# Editing a minibinder against a Nocardia DUF3846 domain-containing protein

Target sequence: MRVVLIKPDEAPQTVEISGSMEDILRLLDCDYAETVTLTPATLLLHSDSAKRESRAENVGATVFFQYAGARFEDHIAGNAVIVGVDDEGEFAEPDLNTLMSAVEAYEKNKDR

Starting binder: QESFSELLNRLKAEKSAERLKELRRRIQERAESASSKADKAILDFLAALASILIEEAEEAEKRQ

Backbone model:
């Protein structure tokens, strides 16, 4: 399945994975992931340790984090992965409409 | 310049892989001159979205 990987200061890229948490943790370069719910069907996963390890701020992932309600000076550090969840709770390809809605929200807020 | 919403609408409406590739190229060029890191990040995301749509369009064109 294809997921979206966002690294700090790099363009997002699609990456093919088996759909296991192990593959996601490898992309995140961490032992434990934190989950941010964008919608019930689309998640933003990131490293729980990245801030402690002083990894770079991920501006692109932080836009999605803010879409999910993180409106203060909070941010995502290090790598992030956007992945979908099917009706059975298994990883799936992310819903592109969710990501498009986040772009529209960003534009609305930047103009104010 | 076009707003991000206008670019997004063009991406959603375009069915030609070739035209999507041209739109992606223009988005990538704009990202190189973006006024903020956040604007660049959004433009980079729109280019990544275009890449997904290009693959889908190419697949659909093979079936025709």
């Amino acid at each position: 399945m294809r997921v979206v990987l966002i690294k700090p200061d790099e363009a997002p890229q699609t990456v093919e994975i088996s759909g296991s948490m192990e593959d996601i943790l490898r992309l995140l370069d961490c032992d434990y992931a934190e989950t941010v719910t964008l919608t019930p069907a689309t998640l933003l996963l990131h490293s729980d340790s990245a801030k402690r390890e002083s990894r770079a701020e991920n501006v692109g992932a932080t836009v999605f984090f803010q879409y999910a309600g993180a409106r203060f000076e909070d941010h995502i550090a290090g790598n992030a992965v956007i992945v979908g969840v099917d009706d059975e709770g298994e990883f799936a390809e992310p819903d592109l409409n969710t990501l498009m809605s986040a772009v529209e929200a960003y534009e609305k807020n930047k103009d104010r | 310049q076009e707003s991000f919403s206008e670019l997004l609408n063009r991406l959603k409406a375009e069915k030609s892989a070739e035209r999507l590739k041209e739109l992606r190229r223009r988005i990538q060029e704009r990202a190189e001159s973006a006024s903020s890191k956040a604007d660049k990040a959004i433009l980079d995301f729109l280019a990544a979205l275009a890449s997904i749509l290009i693959e889908e369009a190419e697949e659909a064109e093979k079936r025709q």

All structures and effects on binding described here are computed, reflecting how a structure prediction model judges each interface, and none is measured.

## F4L, L8P and F45H

This mutant combines F4L and L8P in the binder's first helix with F45H in its third, and the predicted effect is neutral. L4 still touches the target's E107 but leaves Y106, and binder positions 4 and 5 lose their hydrogen bonds to E107. P8 keeps the leucine's contacts with target M100 and E104. F45 lies among the target's nonpolar P12, F64, L99 and V103; histidine gives up L99 but reaches I6 and V63 and hydrogen-bonds to the G60 backbone. Gains may be offsetting losses. The starting design remains the parent.

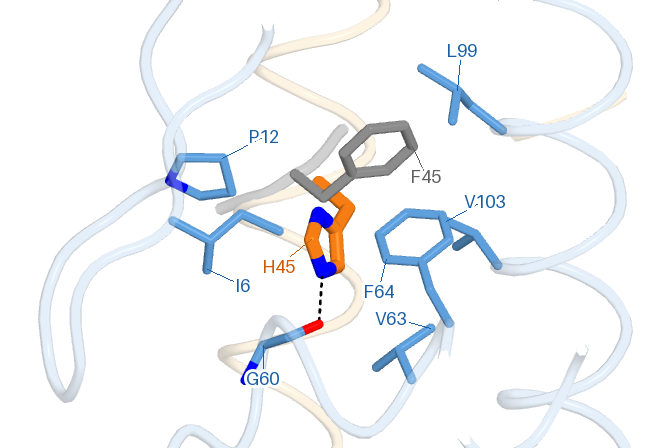
F45H with target residues including P12, G60, F64 and V103, showing the old side chain in gray, the new one in orange and the target in blue. In every panel, a dashed line is a polar contact in that particular model; the text counts only contacts that most of the models share.

## S5Y

S5Y, in the first helix, has a large negative predicted effect. Serine hydrogen-bonds to the target's E107, and tyrosine retains only the backbone bond while laying its ring against target M100 and E104. Binder L8 loses E104, and binder L49 loses M100. The bulky ring may be crowding out existing packing.

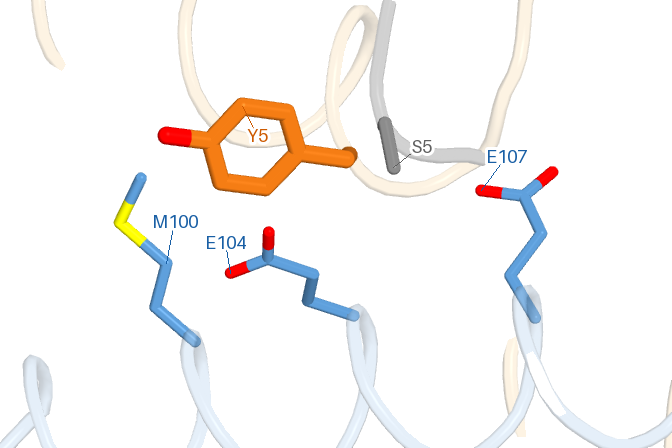
S5Y beside the target's M100, E104 and E107.

## A38E, A41V and E55F

With A38E, A41V and E55F together in the third helix, the predicted effect is strongly negative. In the parent, A38 rests on the target's Y106, A41 on its V59, and E55 forms a salt bridge with its R2. The mutant cannot be placed reliably, so its contacts are unknown. Phenylalanine cannot supply the salt bridge, but any of the edits could be responsible.

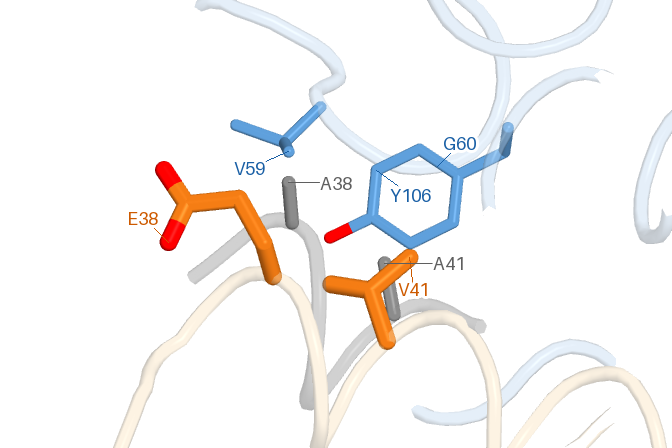
A41V and A38E with the target's V59, G60 and Y106.

## K37Q, A38E and E55R

The predicted effect of K37Q, A38E and E55R is also sharply negative. No dependable binding geometry emerges. Glutamine replaces a lysine that leans on the target's V59, glutamate again brings charge beside its Y106, and arginine would face the like charge of its R2. This mutant and the previous one both include A38E and remove the acid at binder position 55, so the two suspects cannot be separated.

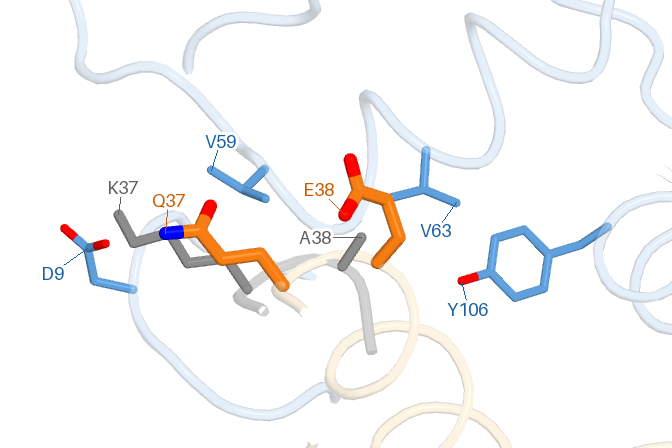
A38E and K37Q near the target's V59, V63 and Y106.

## S5N, I42L and F45Y

Combining S5N, I42L and F45Y gives a large negative predicted effect. The substitutions look conservative, yet the model cannot settle on a complex. Asparagine alters a hydrogen-bond partner of the target's E107, leucine reshapes the side chain lying on its V63, V103 and Y106, and tyrosine adds a hydroxyl among its P12, F64 and L99. A tight fit might reject such small differences, although the earlier mutant carrying F45H shows that polarity at binder position 45 is not always costly.

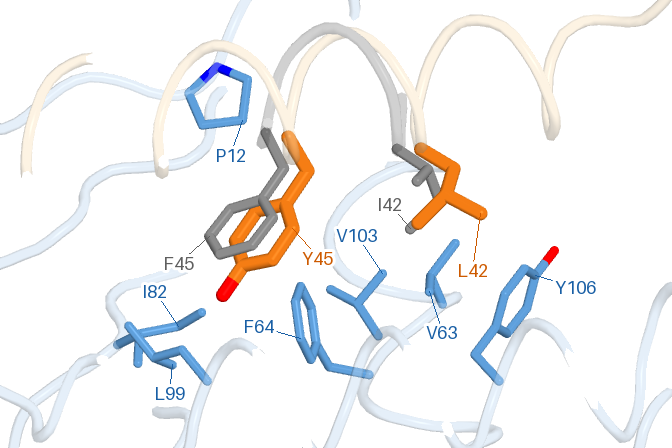
F45Y and I42L among the target's P12, V63, F64, L99, V103 and Y106.

## L8Q, I42E and E55Y

For L8Q, I42E and E55Y, the predicted effect is heavily negative. The binder's placement becomes uncertain. L8Q makes the contact with target M100 polar, I42E directs a charge toward target V63 and V103, and E55Y removes the acid paired with target R2. Burying a carboxylate against valines is generally expensive, though its share of this result is unknown.

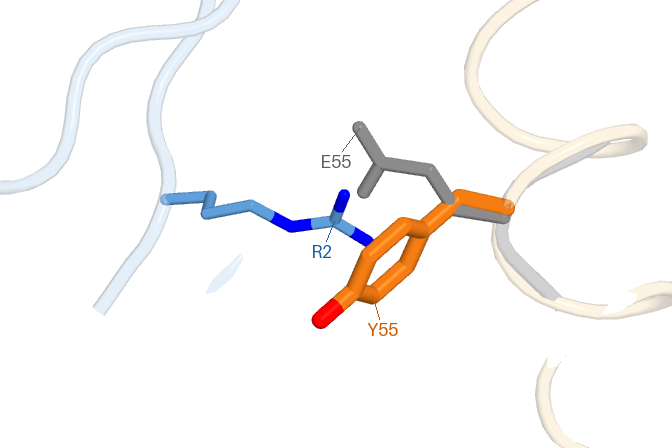
E55Y beside the target's R2, with the mutant laid onto the parent's pose.

## A38W

A38W, near the start of the third helix, has a positive predicted effect. Alanine reaches only the target's Y106. Tryptophan keeps that contact and extends across V59, T62, V63 and Q66 on another target helix, while binder F4 loses its packing against E107. The broad indole ring probably helps by covering a largely nonpolar surface that a methyl group leaves open. This mutant becomes the parent.

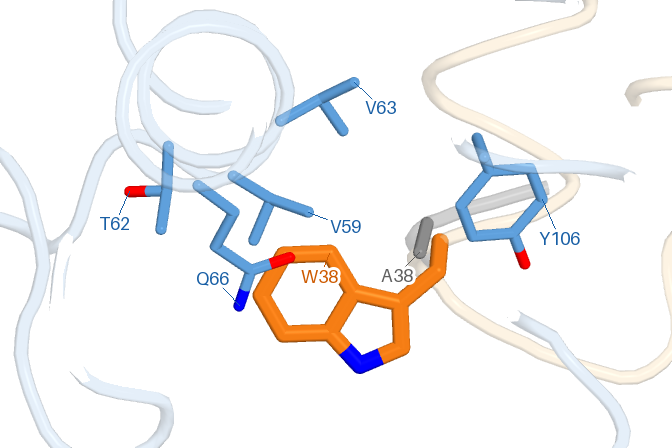
A38W with the target's V59, T62, V63, Q66 and Y106.

## F4V

On the new parent, the predicted effect of F4V is strongly negative. F4 packs against the target's Y106 and makes a backbone hydrogen bond to its E107, whereas valine merely packs on E107. Binder S5 loses its hydrogen bonds, W38 parts from target Y106, and binder D39 ends up near the like-charged E107. A new salt bridge from binder K12 to target E104 does not compensate. The earlier F4L mutant loses similar hydrogen bonds without a net penalty, so valine's shorter, branched shape and poor fit to a helix may matter more.

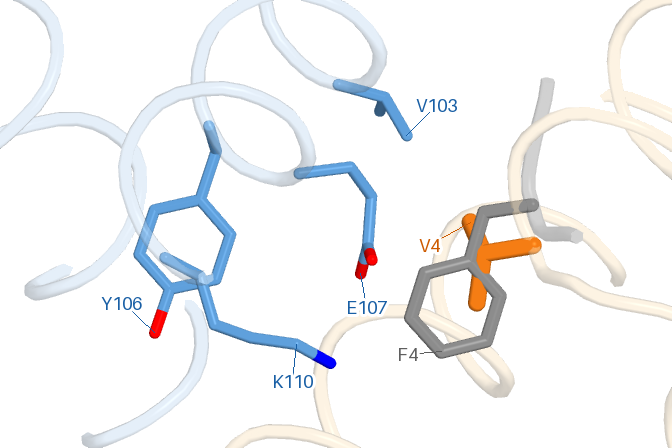
F4V near the target's V103, Y106, E107 and K110.

## A17S

A17S leaves predicted binding essentially unchanged. The position lies in the binder's second helix, where neither alanine nor serine makes a lasting contact with the target, so the added hydroxyl presumably has little to act on. The parent keeps A17.

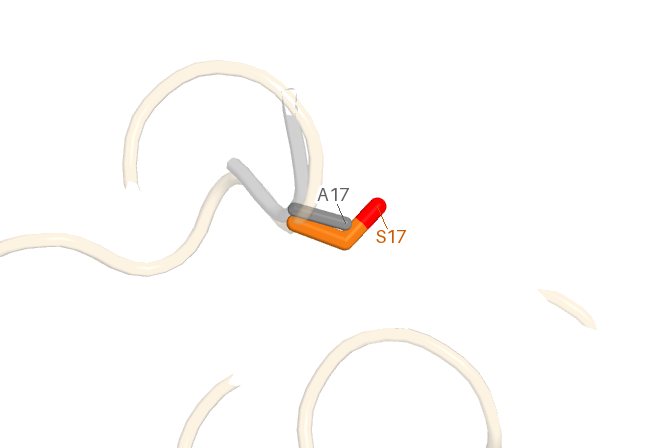
A17S, with no target residue close enough to be drawn.

## F4P

A large negative predicted effect follows from F4P. The model finds no trustworthy arrangement of the chains. Proline removes the ring that meets the target's Y106, and it has no backbone NH to donate a hydrogen bond. Either could unsettle the start of the first helix beside the target's E107.

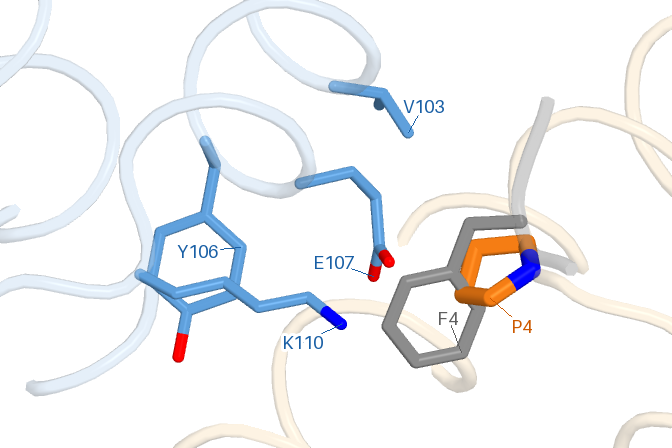
F4P with the target's V103, Y106, E107 and K110.

## L8E, F45Q and L49A

Together, L8E, F45Q and L49A have a strongly negative predicted effect. The bound position is unresolved. In the parent, L8 and L49 both touch the target's M100, and F45 occupies the patch around its F64. All three edits strip away hydrophobic surface, and glutamate could also repel the target's E104. The combined loss is a plausible cause, but no single edit can be blamed.

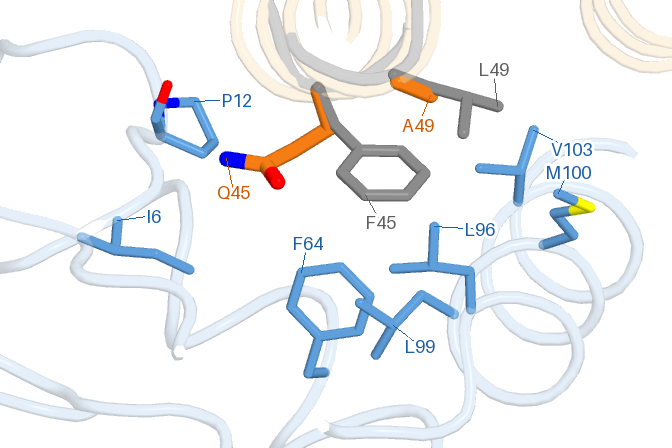
F45Q and L49A near the target's P12, F64, L99 and M100, with the mutant laid onto the parent's pose.

## I52L

The predicted effect of I52L, farther along the third helix, is negative. Isoleucine spans T14 on a target strand and L96 on a target helix. Leucine holds only T14, and binder L46 also slips away from target V103. Since the two side chains are isomers, the position of the branch probably matters more here than hydrophobicity.

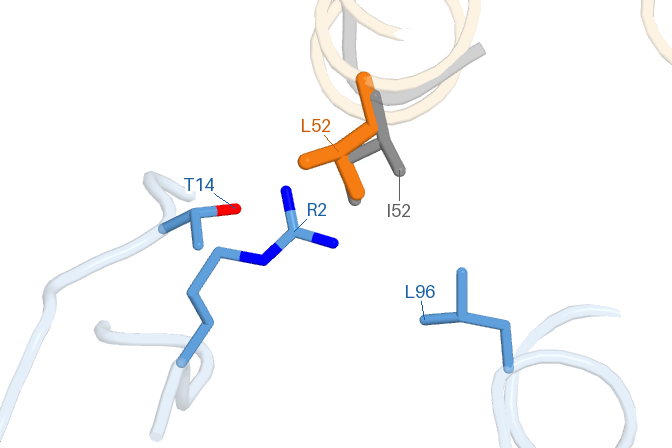
I52L with the target's R2, T14 and L96.

## E55Y

Made alone, E55Y has a large negative predicted effect. The salt bridge to the target's R2 gives way to a glancing tyrosine contact, and binder I52 loses target T14, although binder F4 regains packing on E107. The charge pair appears to secure this end of the third helix. Its loss may also contribute to the earlier results with phenylalanine, arginine and tyrosine at this position.

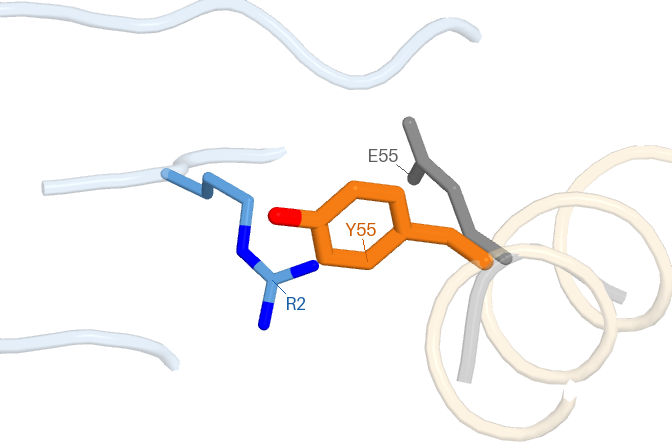
E55Y next to the target's R2.

## I42V

With I42V, the predicted effect is about neutral. In this parent, I42 packs on the target's V103 and Y106. Valine keeps both and adds V63, while binder F4 picks up E107 and binder L8 picks up V103. The smaller branched side chain evidently fits, but the extra contacts bring no clear benefit, and the parent is unchanged.

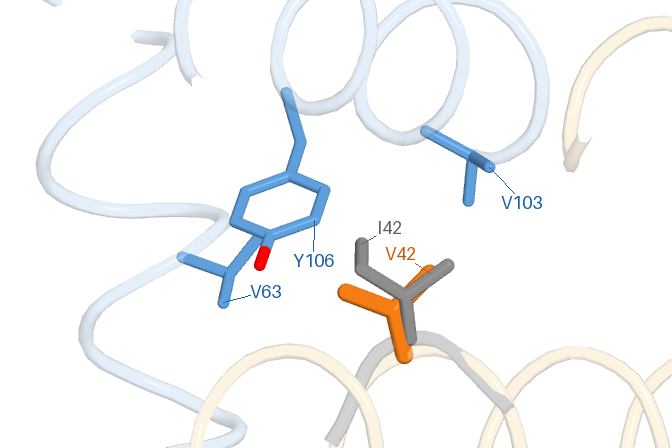
I42V among the target's V63, V103 and Y106.

## K12L, K37R and A41N

The mutant carrying K12L, K37R and A41N shows a sharply negative predicted effect. Its docking is too uncertain to read. In the parent, K12 touches the target's M100, and K37 and A41 both lie against its V59. Asparagine may be too large or polar for the space alanine occupies, but the available contacts do not identify a cause.

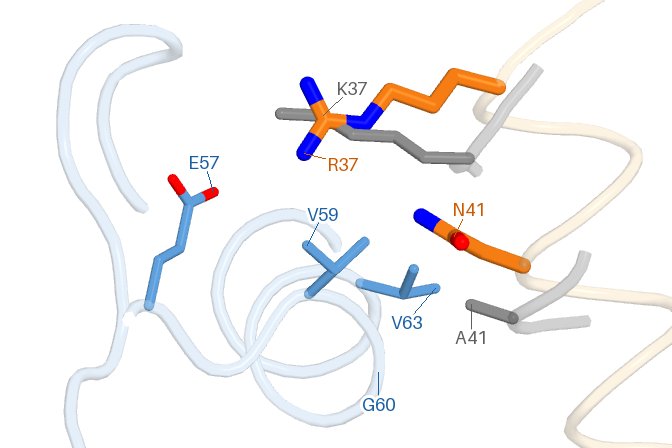
A41N and K37R near the target's E57, V59, G60 and V63.

## F4M, D39K and E55D

For F4M, D39K and E55D, the predicted effect is negative by a wide margin. No reliable complex is obtained. Methionine replaces the ring on the target's Y106. D39 hydrogen-bonds to that tyrosine and pairs with the target's K110, so lysine would turn attraction into repulsion. Aspartate keeps the charge facing target R2 but shortens its reach. Any of these could contribute.

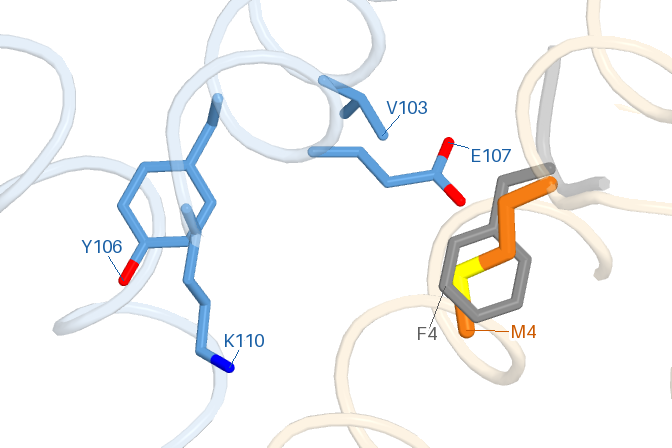
F4M beside the target's V103, Y106, E107 and K110.

## I42V, L46V and A48V

Introducing I42V, L46V and A48V into the third helix has a positive predicted effect. V42 again lies on the target's V63, V103 and Y106, and V46 keeps the leucine's contact with V103. V48 retains the alanine's contact with target P12 and also reaches V4 on a target strand. Binder F4 and L8 both gain target V103, and F4 regains packing on E107, while S5 keeps only its backbone bond to E107 and L49 leaves M100.

Trimming two side chains while enlarging another may let the helices seat more snugly. Because I42V alone is neutral, the gain probably involves L46V, A48V or the combination. All three edits are carried forward.

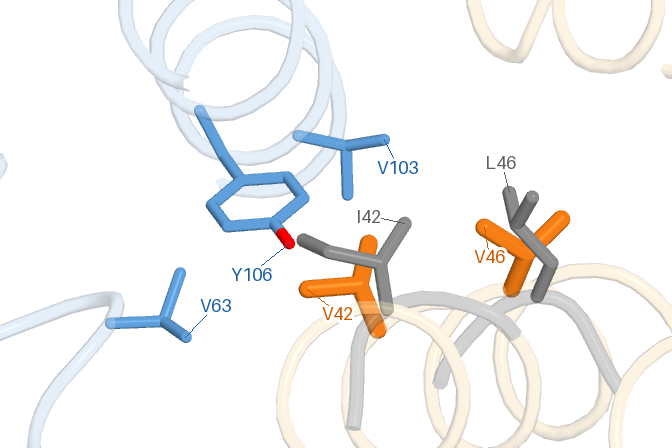
I42V and L46V with the target's V63, V103 and Y106.

## The resulting design

The best design overall carries A38W, I42V, L46V and A48V. Its interface is modelled with confidence, and the predicted effect relative to the starting binder is large and positive.

Final binder: QESFSELLNRLKAEKSAERLKELRRRIQERAESASSKWDKAVLDFVAVLASILIEEAEEAEKRQ

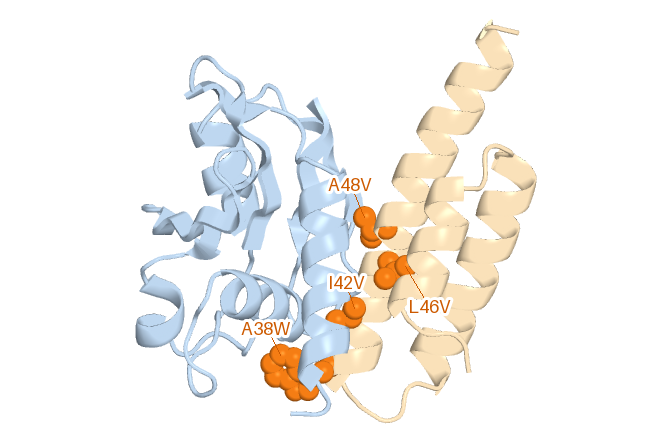
The final complex, with the target in pale blue, the binder in pale orange and side chains that differ from the start as orange spheres.

## What this target wants from a binder

The predictions favor a closely fitted hydrophobic face on the third helix. Tryptophan at binder position 38, the clearest single gain, covers the target's V59, T62, V63 and Y106. F45 sits centrally against target V4, P12, F64, I82 and L99, although histidine is tolerated there in one combination. Valines at binder positions 42, 46 and 48 work as a set, and isoleucine is preferred to leucine at 52, where it reaches target T14 and L96.

On the first helix, the predictions favor F4 against the target's Y106 and E107, a small S5 hydrogen-bonding to E107, and L8 on M100 and V103. Acids flank the hydrophobic face: binder D39 pairs with target K110, and binder E55 and E56 pair with target R2. Of these, only E55 is tested alone.

The single edits argue against valine or proline at binder position 4, a bulky ring at 5 and loss of the glutamate at 55. With less certainty, the combined edits discourage charged or amide side chains at 8, 38, 41, 42 and 45, and a positive charge facing the target's R2 or K110.